# Designing a minibinder against a MAGE domain-containing protein

The target is a MAGE domain-containing protein from Boreoeutheria.

Target sequence: MTVLGVIFTKGNCATEEQVWEVLNMMGLYPGRKHFIYGDPRKLITRDLVKENYLEYRQVVNSDPPRYEFLWGPRAHAETSKMRVLEFLAKIHDTIPSAFPSYYEEALRDEEERAQARAAAKALIAARANARSRAMASARSRAMASSSSHP

Starting binder sequence: MSKFEKTVSKYSPEEKKIFGPIMEFELEEAIKRLKKLKKNSDKNSPETKKKIKQFKEFIKRLIKVIKALA

Here is the predicted structure of the unmutated complex.
Amino acid sequence: MTVLGVIFTKGNCATEEQVWEVLNMMGLYPGRKHFIYGDPRKLITRDLVKENYLEYRQVVNSDPPRYEFLWGPRAHAETSKMRVLEFLAKIHDTIPSAFPSYYEEALRDEEERAQARAAAKALIAARANARSRAMASARSRAMASSSSHP
Amino acid sequence: MSKFEKTVSKYSPEEKKIFGPIMEFELEEAIKRLKKLKKNSDKNSPETKKKIKQFKEFIKRLIKVIKALA
């Protein structure tokens, strides 16, 4: 939750430095084991990446190389920006619109997700229609072939 | 000023407003795990006493961070 929330607060990605700033506030450091989280560097750069909750990539055109975190495919599948914002708002007994900039981003994300679902449905329907036409054509050929069989 | 107070001071008001609930989430989870530890471990074994102390210290830190973000 925490790293996903930090990434959300920074838009679509957060630099490694921005993530560590927040974790350092909690007492989590990249060279120090924590009794709850174990090795925090391994957790955020390897374990959560391996589980597809995070993506960890080099910042475009960075010299020296710097890295950033994004939501991975599993995070997008299991939650959403609006769900995260609703959860955080509930903690303070308020509503998502109490965070205007984050709420607008969460609404934009919901629209993008709805468009992606509509596109996926259209593709599935197109494939099903093509398959139905192929099957109908094959049946017509089979019936014609069967009736002409000696 | 402490290290984390310097970090917090550079956050925008909207960032402080959203980071507060993030830290409160972590605090609530730590409190739940501490309560569970006290019940499930049954007794005051040395291992359990050490973990309880570690959770109490972590909870104290989270409370300080939440106050700084407020």

All structures and binding changes described here are computational predictions, not laboratory observations.

## Glycine 20 to glutamine, isoleucine 22 to histidine, methionine 23 to isoleucine, phenylalanine 25 to tyrosine

Assuming this variant were built, would it bind better than the starting binder, our first working design?

Prediction: Probably not; it would fall far short.

All four substitutions lie in the binder's second helix. Originally, Gly20 grazes target His92, Ile22 rests on target Thr2, Gly5 and Leu88, Met23 meets target Met26, and Phe25 lies against target Met1 and Phe87. The variant has no reliable bound structure. Adding polar groups to this largely nonpolar surface may be costly, but no single substitution can be blamed.

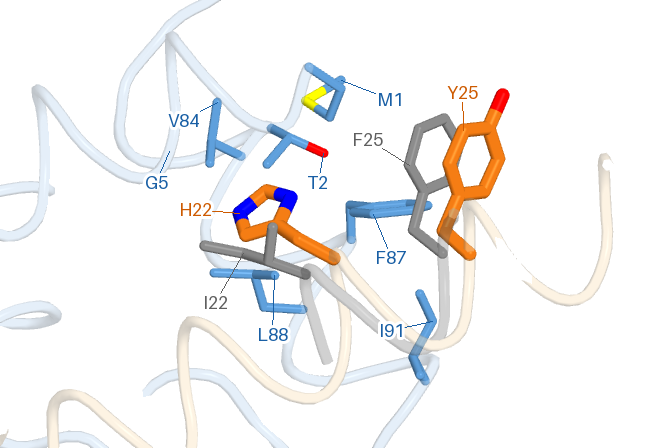
Isoleucine 22 to histidine and phenylalanine 25 to tyrosine near target Met1, Thr2, Phe87 and Leu88, with old side chains gray, new ones orange and target residues blue. Each close-up shows one of several predicted models, with close polar atoms joined by dashes; a bond that most other predictions lack is treated as absent in the text.

## Glutamate 24 to leucine, phenylalanine 55 to tryptophan, phenylalanine 58 to histidine, valine 65 to methionine

Should this variant be considered a downgrade from the working design?

Prediction: Yes, a large downgrade.

In the working design, Glu24 hydrogen bonds to target His92. On the third helix, Phe55 and Phe58 cover target Phe35 and Ile36, Phe58 also reaches target Met26 and His34, and Val65 touches target Met25. The variant cannot be placed with confidence. Histidine may be too polar for this hydrophobic cluster, or the larger residues may crowd it.

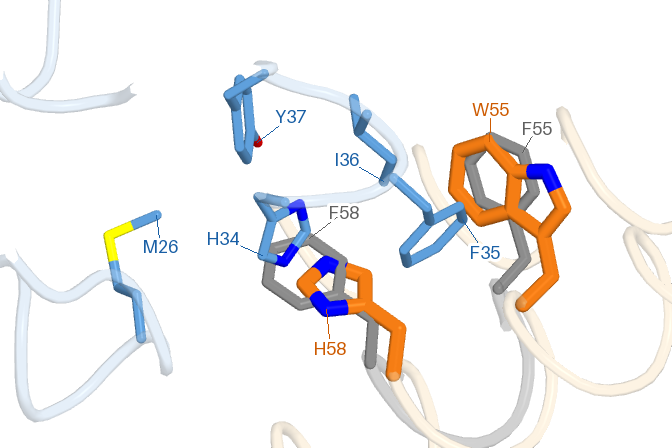
Phenylalanine 58 to histidine and phenylalanine 55 to tryptophan beside target Met26, His34, Phe35 and Ile36.

## Glutamate 14 to valine, glutamate 15 to glycine, methionine 23 to leucine, leucine 62 to methionine

Evaluate these substitutions: better binder, worse binder, or equivalent?

Prediction: A much worse binder.

Glu14 normally hydrogen bonds to target Ser101, Glu15 forms a salt bridge with target Lys10, and Met23 and Leu62 both touch target Met26. No dependable binding arrangement emerges for the variant. Valine and glycine cannot replace those polar interactions, and glycine may loosen the helix, though their separate effects are unknown.

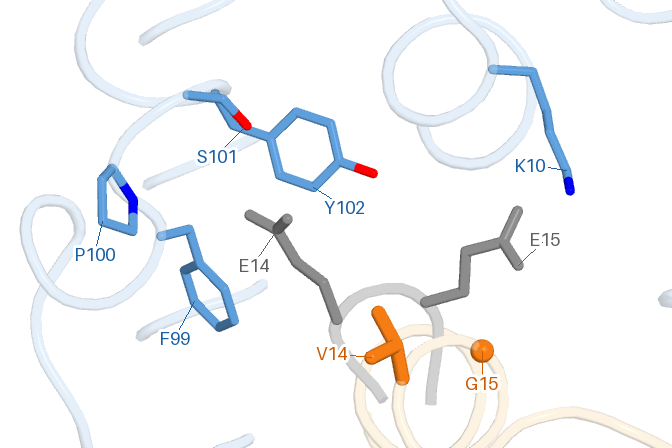
Glutamate 14 to valine and glutamate 15 to glycine near target Lys10, Ser101 and Tyr102.

## Lysine 17 to glutamine, glutamate 24 to isoleucine

Does this variant show enhanced affinity over the working design?

Prediction: No, comparable affinity.

Gln17 keeps lysine's contact with target Phe99 but loses its hydrogen bond to the backbone of target Ala98. Ile24 stays against target Ile91 while giving up the bond to target His92. These bonds may be worth little, since water competes for polar groups. The working design is unchanged.

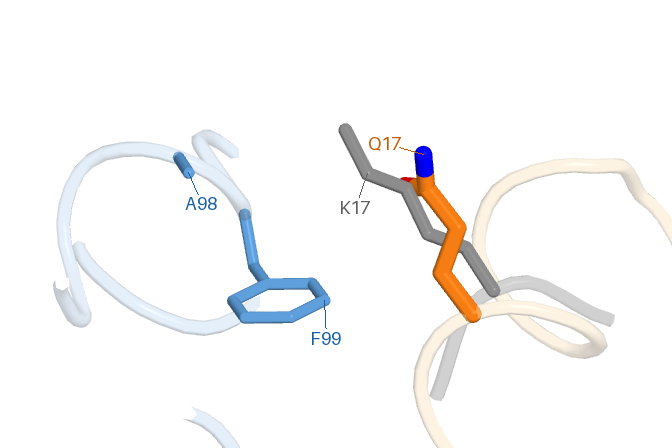
Lysine 17 to glutamine beside target Ala98 and Phe99.

## Lysine 17 to tryptophan

What is the likely effect of this substitution?

Prediction: Likely no real change in binding.

The large ring spreads across target Leu85, Leu88, Ala89, His92 and Phe99, and Trp17 hydrogen bonds to His92. Meanwhile, binder Glu14 loses its bonds to target Ser101, and binder Ile18 trades target Phe99 for Phe8. Gains and losses plausibly cancel, so lysine stays.

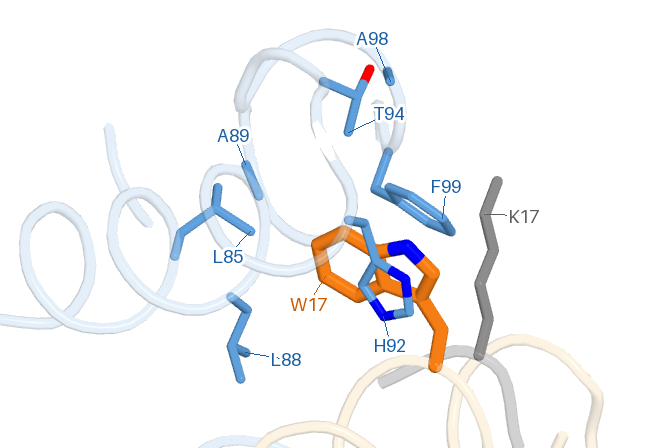
Lysine 17 to tryptophan among target Leu85, Leu88, Ala89, His92 and Phe99.

## Glutamate 14 to alanine, isoleucine 22 to leucine, glutamate 24 to arginine, phenylalanine 58 to tyrosine

Does this variant retain less affinity than the working design?

Prediction: No, it retains about the same.

Ala14 gives up the bonds to target Ser101, Leu22 shifts from target Thr2 to Met1, and Tyr58 loses target Met26 while holding His34, Phe35 and Ile36. New hydrogen bonds may compensate: Arg24 reaches the backbone of target Ile91, and binder Arg61 reaches target Tyr29. None of these substitutions is kept.

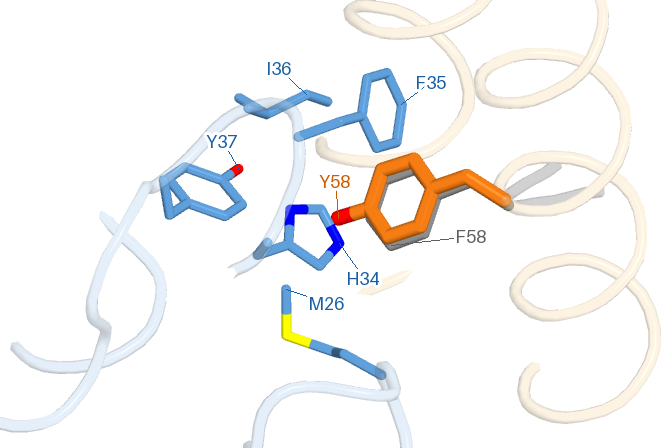
Phenylalanine 58 to tyrosine beside target Met26, His34, Phe35 and Ile36.

## Proline 21 to alanine

Assuming this variant were built, would it beat the working design at binding the target?

Prediction: Most likely, yes.

Ala21 touches the same target residues as proline: Leu88, Ile91 and His92. The benefit may come from the backbone, because alanine restores a helical hydrogen-bond donor that proline lacks. Nearby, binder Lys17 gains a backbone hydrogen bond to target His92, while Glu24 loses its bond there. This variant becomes the working design.

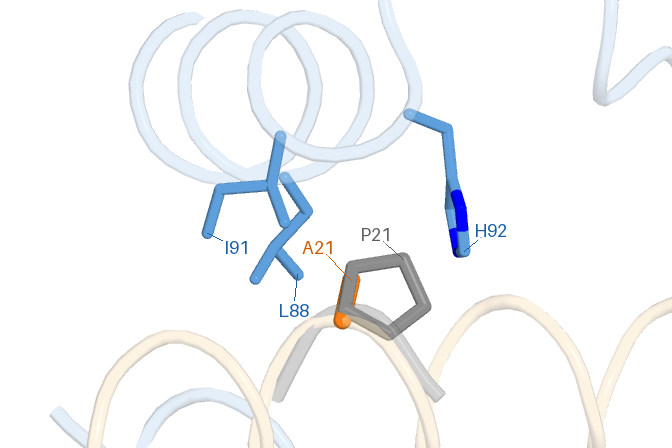
Proline 21 to alanine facing target Leu88, Ile91 and His92.

## Phenylalanine 25 to leucine, glutamate 26 to methionine

Should this variant count as a downgrade from the working design?

Prediction: No, essentially a lateral move.

Leu25 keeps target Phe87 and exchanges Met1 for Ile91. Binder Met26 cannot make glutamate's hydrogen bonds to target Thr2 and Tyr37, but it nestles against target Met26 and Tyr37. Nonpolar contact seems able to stand in for polar bonding here. The working design stands.

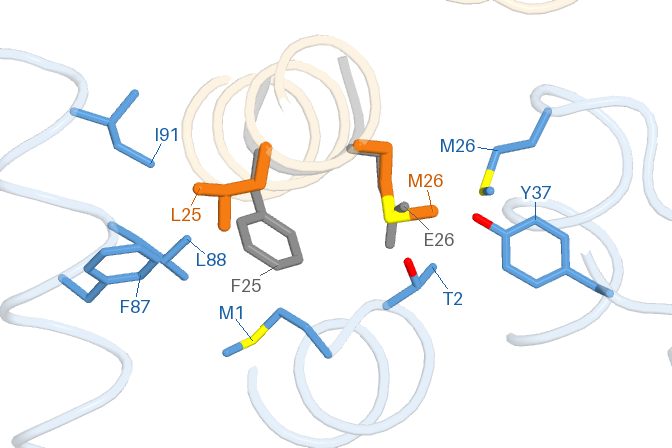
Phenylalanine 25 to leucine and glutamate 26 to methionine near target Thr2, Met26, Tyr37, Phe87 and Ile91.

## Glutamine 54 to tryptophan, phenylalanine 58 to tyrosine

Evaluate this pair: better binder, worse binder, or equivalent?

Prediction: A worse binder.

Where Gln54 touches only target Phe35, Trp54 also covers His34 and Ile36. Tyr58, however, leaves that patch and merely brushes target Met26 and Tyr37. Tyrosine holds the patch in the earlier variant that carries it, so competition with the bulky tryptophan is a plausible explanation. The pair is dropped.

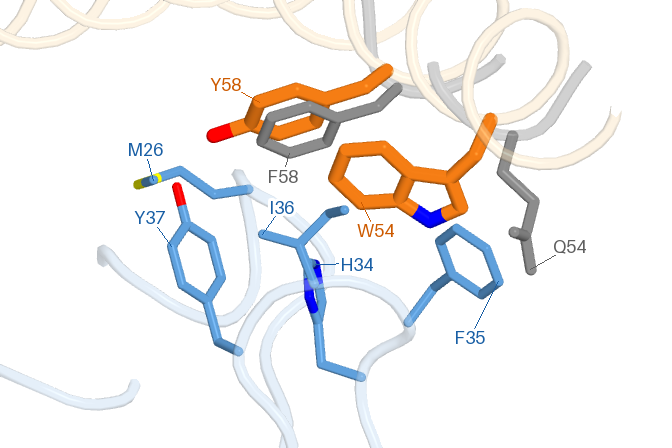
Phenylalanine 58 to tyrosine and glutamine 54 to tryptophan around target His34, Phe35 and Ile36.

## Glutamate 24 to isoleucine, glutamate 26 to tryptophan

Does this variant show enhanced affinity over the working design?

Prediction: Yes, enhanced affinity.

Ile24 offers target Ile91 a fully nonpolar neighbor in place of a glutamate that no longer bonds to target His92. Trp26 preserves a hydrogen bond to target Thr2 and lies against target Met26 and Tyr37, losing the bond to the latter. Better hydrophobic matching may explain the gain, though the credit cannot be divided. Both substitutions enter the working design.

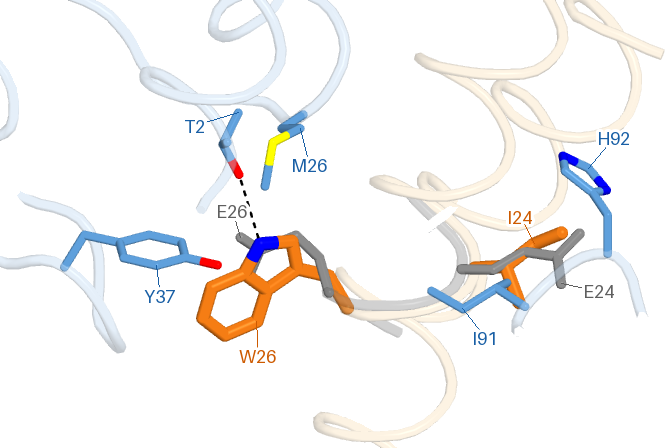
Glutamate 26 to tryptophan and glutamate 24 to isoleucine near target Thr2, Met26, Tyr37 and Ile91.

## Lysine 17 to leucine, isoleucine 18 to alanine, phenylalanine 19 to leucine, phenylalanine 55 to tyrosine

What is the likely effect of these substitutions?

Prediction: Likely a gain in binding.

Leu17 keeps target Phe99 and adds side-chain contact with target His92. The smaller Ala18 lets go of target Thr9 and Leu88, and Leu19 releases Val6 and Thr9 but keeps Val22. Tyr55 still covers target Phe35 and Ile36. Reduced bulk may let the second helix settle better, as binder Glu14 gains a hydrogen bond to the backbone of target Tyr102. All four are carried forward together.

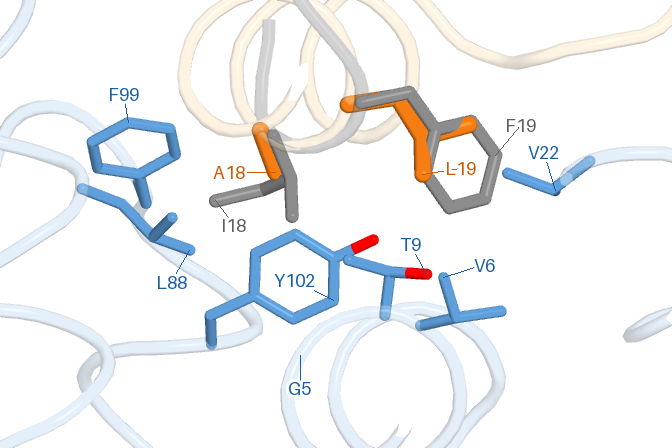
Isoleucine 18 to alanine and phenylalanine 19 to leucine near target Thr9, Val22, Phe99 and Tyr102.

## Glycine 20 to glutamine, alanine 21 to proline

Does this variant retain less affinity than the working design?

Prediction: Yes, it retains less.

Both new residues make fuller contact with target His92, and Pro21 keeps target Leu88 and Ile91, so the contacts do not explain the loss. Helix strain from proline would fit the earlier gain on removing it, although glutamine may contribute. Neither is adopted.

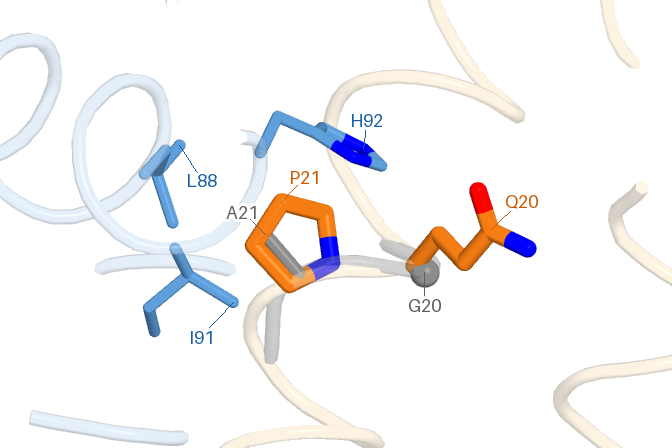
Alanine 21 to proline and glycine 20 to glutamine beside target Leu88, Ile91 and His92.

## Glutamate 14 to aspartate, alanine 21 to glycine, phenylalanine 25 to asparagine, tyrosine 55 to serine

Assuming this variant were built, would it outdo the working design at binding?

Prediction: Probably not; it would fall short.

Every substitution shrinks a side chain. Asp14 loses the hydrogen bonds to target Ser101 and Tyr102. Gly21 gains a backbone bond to target His92 but abandons Leu88 and Ile91. Asn25 loses target Ile91, and Ser55 loses target Ile36. The combined thinning of the interface probably accounts for the decline, and the variant is set aside.

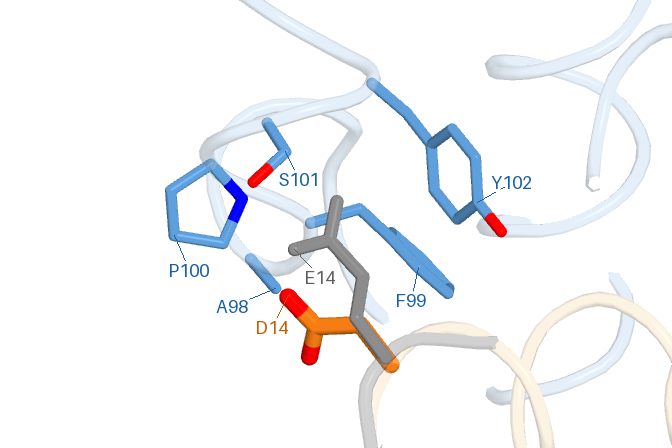
Glutamate 14 to aspartate near target Phe99, Pro100, Ser101 and Tyr102.

## Glutamate 14 to asparagine, arginine 61 to glutamine

Is this variant a downgrade from the working design?

Prediction: Yes, a large downgrade.

Asn14 touches target Tyr102 but makes none of glutamate's hydrogen bonds. On the third helix, Arg61 bonds to target Tyr29 and the backbones of Asn24 and Met25, while the shorter Gln61 keeps only the Met25 bond. Since an earlier variant tolerates alanine at position 14, losing arginine may matter considerably, but it is not tested alone. Both original residues stay.

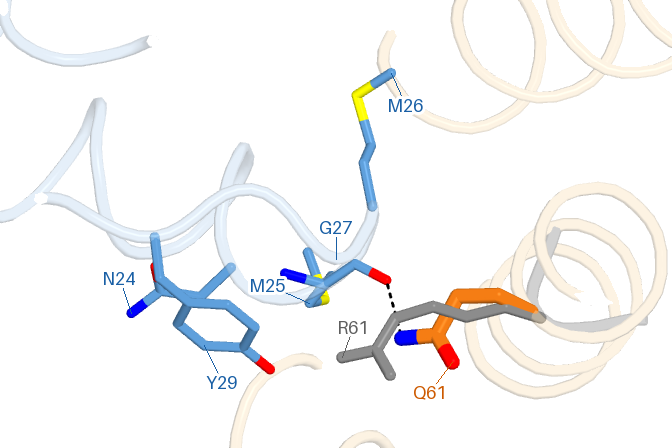
Arginine 61 to glutamine beside target Asn24, Met25, Met26, Gly27 and Tyr29.

## Leucine 19 to phenylalanine, tryptophan 26 to glutamate

Evaluate these substitutions: better binder, worse binder, or equivalent?

Prediction: Equivalent.

Phe19 extends beyond target Val22 to Val6, Thr9 and Lys10, and Glu26 recovers the hydrogen bond to target Tyr37. However, binder Ala18 loses target Phe99 and Tyr102. The larger ring may lift its neighbor away, offsetting the gains. The working design is retained.

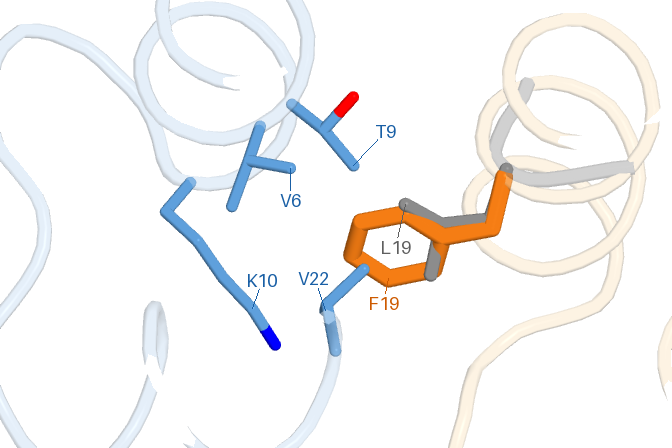
Leucine 19 to phenylalanine among target Val6, Thr9, Lys10 and Val22.

## Tryptophan 26 to glutamate, lysine 51 to arginine

Does this variant show enhanced affinity over the working design?

Prediction: Yes, enhanced affinity.

Glu26 replaces tryptophan's packing against target Tyr37 with a hydrogen bond, and both bonds to and rests against target Thr2. On the third helix, Lys51 has no lasting target contact, whereas Arg51 lies against target Phe35. Arginine's flat, charged end suits aromatic rings and may help, though its share is not isolated. This becomes the working design.

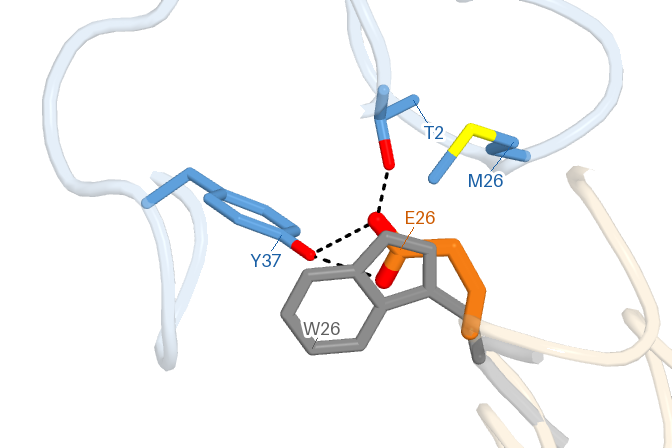
Tryptophan 26 to glutamate beside target Thr2, Met26 and Tyr37.

## Phenylalanine 25 to histidine

What is the likely effect of this substitution?

Prediction: Likely no real change in binding.

His25 stays against target Phe87 but loses target Met1. That lost contact appears to matter little, and a smaller, more polar ring seems adequate here. Phenylalanine remains.

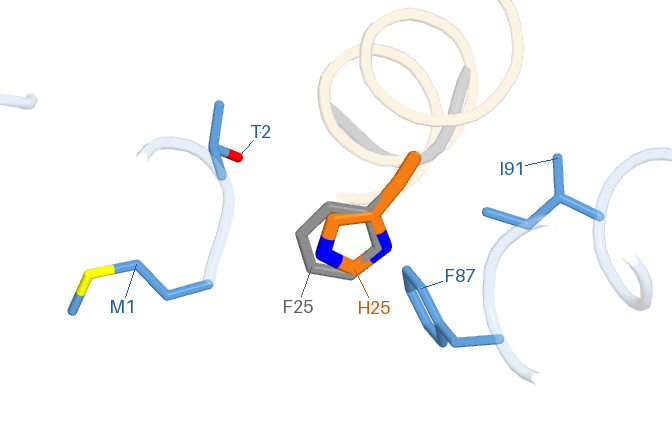
Phenylalanine 25 to histidine near target Met1 and Phe87.

## Leucine 19 to arginine

Does this variant retain less affinity than the working design?

Prediction: Yes, it retains far less.

Leu19 sits against target Thr9 and Val22. Arg19 keeps Val22 and hydrogen bonds to Thr9, but brings a positive charge close to target Lys10. Binder Thr7, Ile22 and Glu26 also lose packing contacts. Repulsion, together with the cost of placing charge in a nonpolar site, probably outweighs the new bond. Leucine stays.

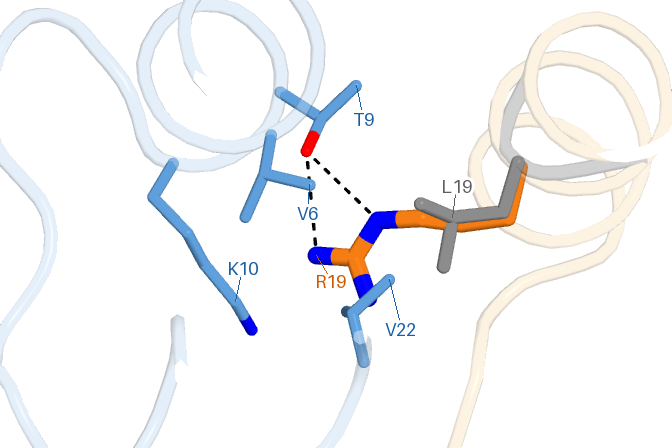
Leucine 19 to arginine among target Val6, Thr9, Lys10 and Val22.

## The resulting design

The best design overall comes from the variant pairing tryptophan 26 to glutamate with lysine 51 to arginine. It is predicted to bind far better than the starting binder, with a confidently modelled interface. It differs from the start at Leu17, Ala18, Leu19, Ala21, Ile24, Arg51 and Tyr55.

Final binder sequence: MSKFEKTVSKYSPEEKLALGAIMIFELEEAIKRLKKLKKNSDKNSPETKKRIKQYKEFIKRLIKVIKALA

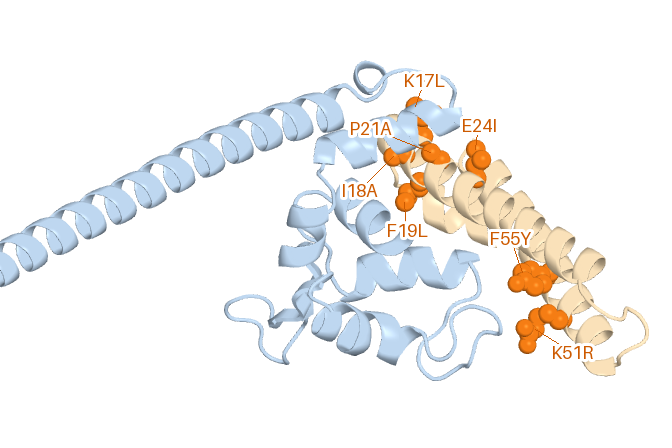
The whole final complex, with the target pale blue, the binder pale orange and side chains that differ from the start as orange spheres.

## What this target wants from a binder

The predictions favor a second helix with a compact, nonpolar face: Leu17 and Ala18 against target Phe99, Leu19 against Thr9 and Val22, Ala21 and Ile22 against Leu88, and Ile24 against Ile91. Binder position 25, beside target Phe87, tolerates phenylalanine, histidine or, in one combination, leucine. Glutamates supply polar links: Glu14 to target Ser101 and Tyr102, Glu15 to Lys10, and Glu26 to Thr2 and Tyr37, although Glu14 and Glu26 can be replaced in some combinations.

On the third helix, the predictions favor aromatic Tyr55 and Phe58 over target Phe35 and Ile36, Arg51 beside Phe35, and the long reach of Arg61 to target Asn24, Met25 and Tyr29. The first helix adds packing against target Met25. Many of these preferences rest on grouped substitutions or unchanged contacts and are therefore tentative.

The clearest things to avoid, according to the predictions, are proline at binder position 21 and positive charge at 19. Crowding positions 54 and 58 together, or shortening several contacting side chains at once, also fares poorly. Extra contacts seem to help only when the rest of the interface stays in place.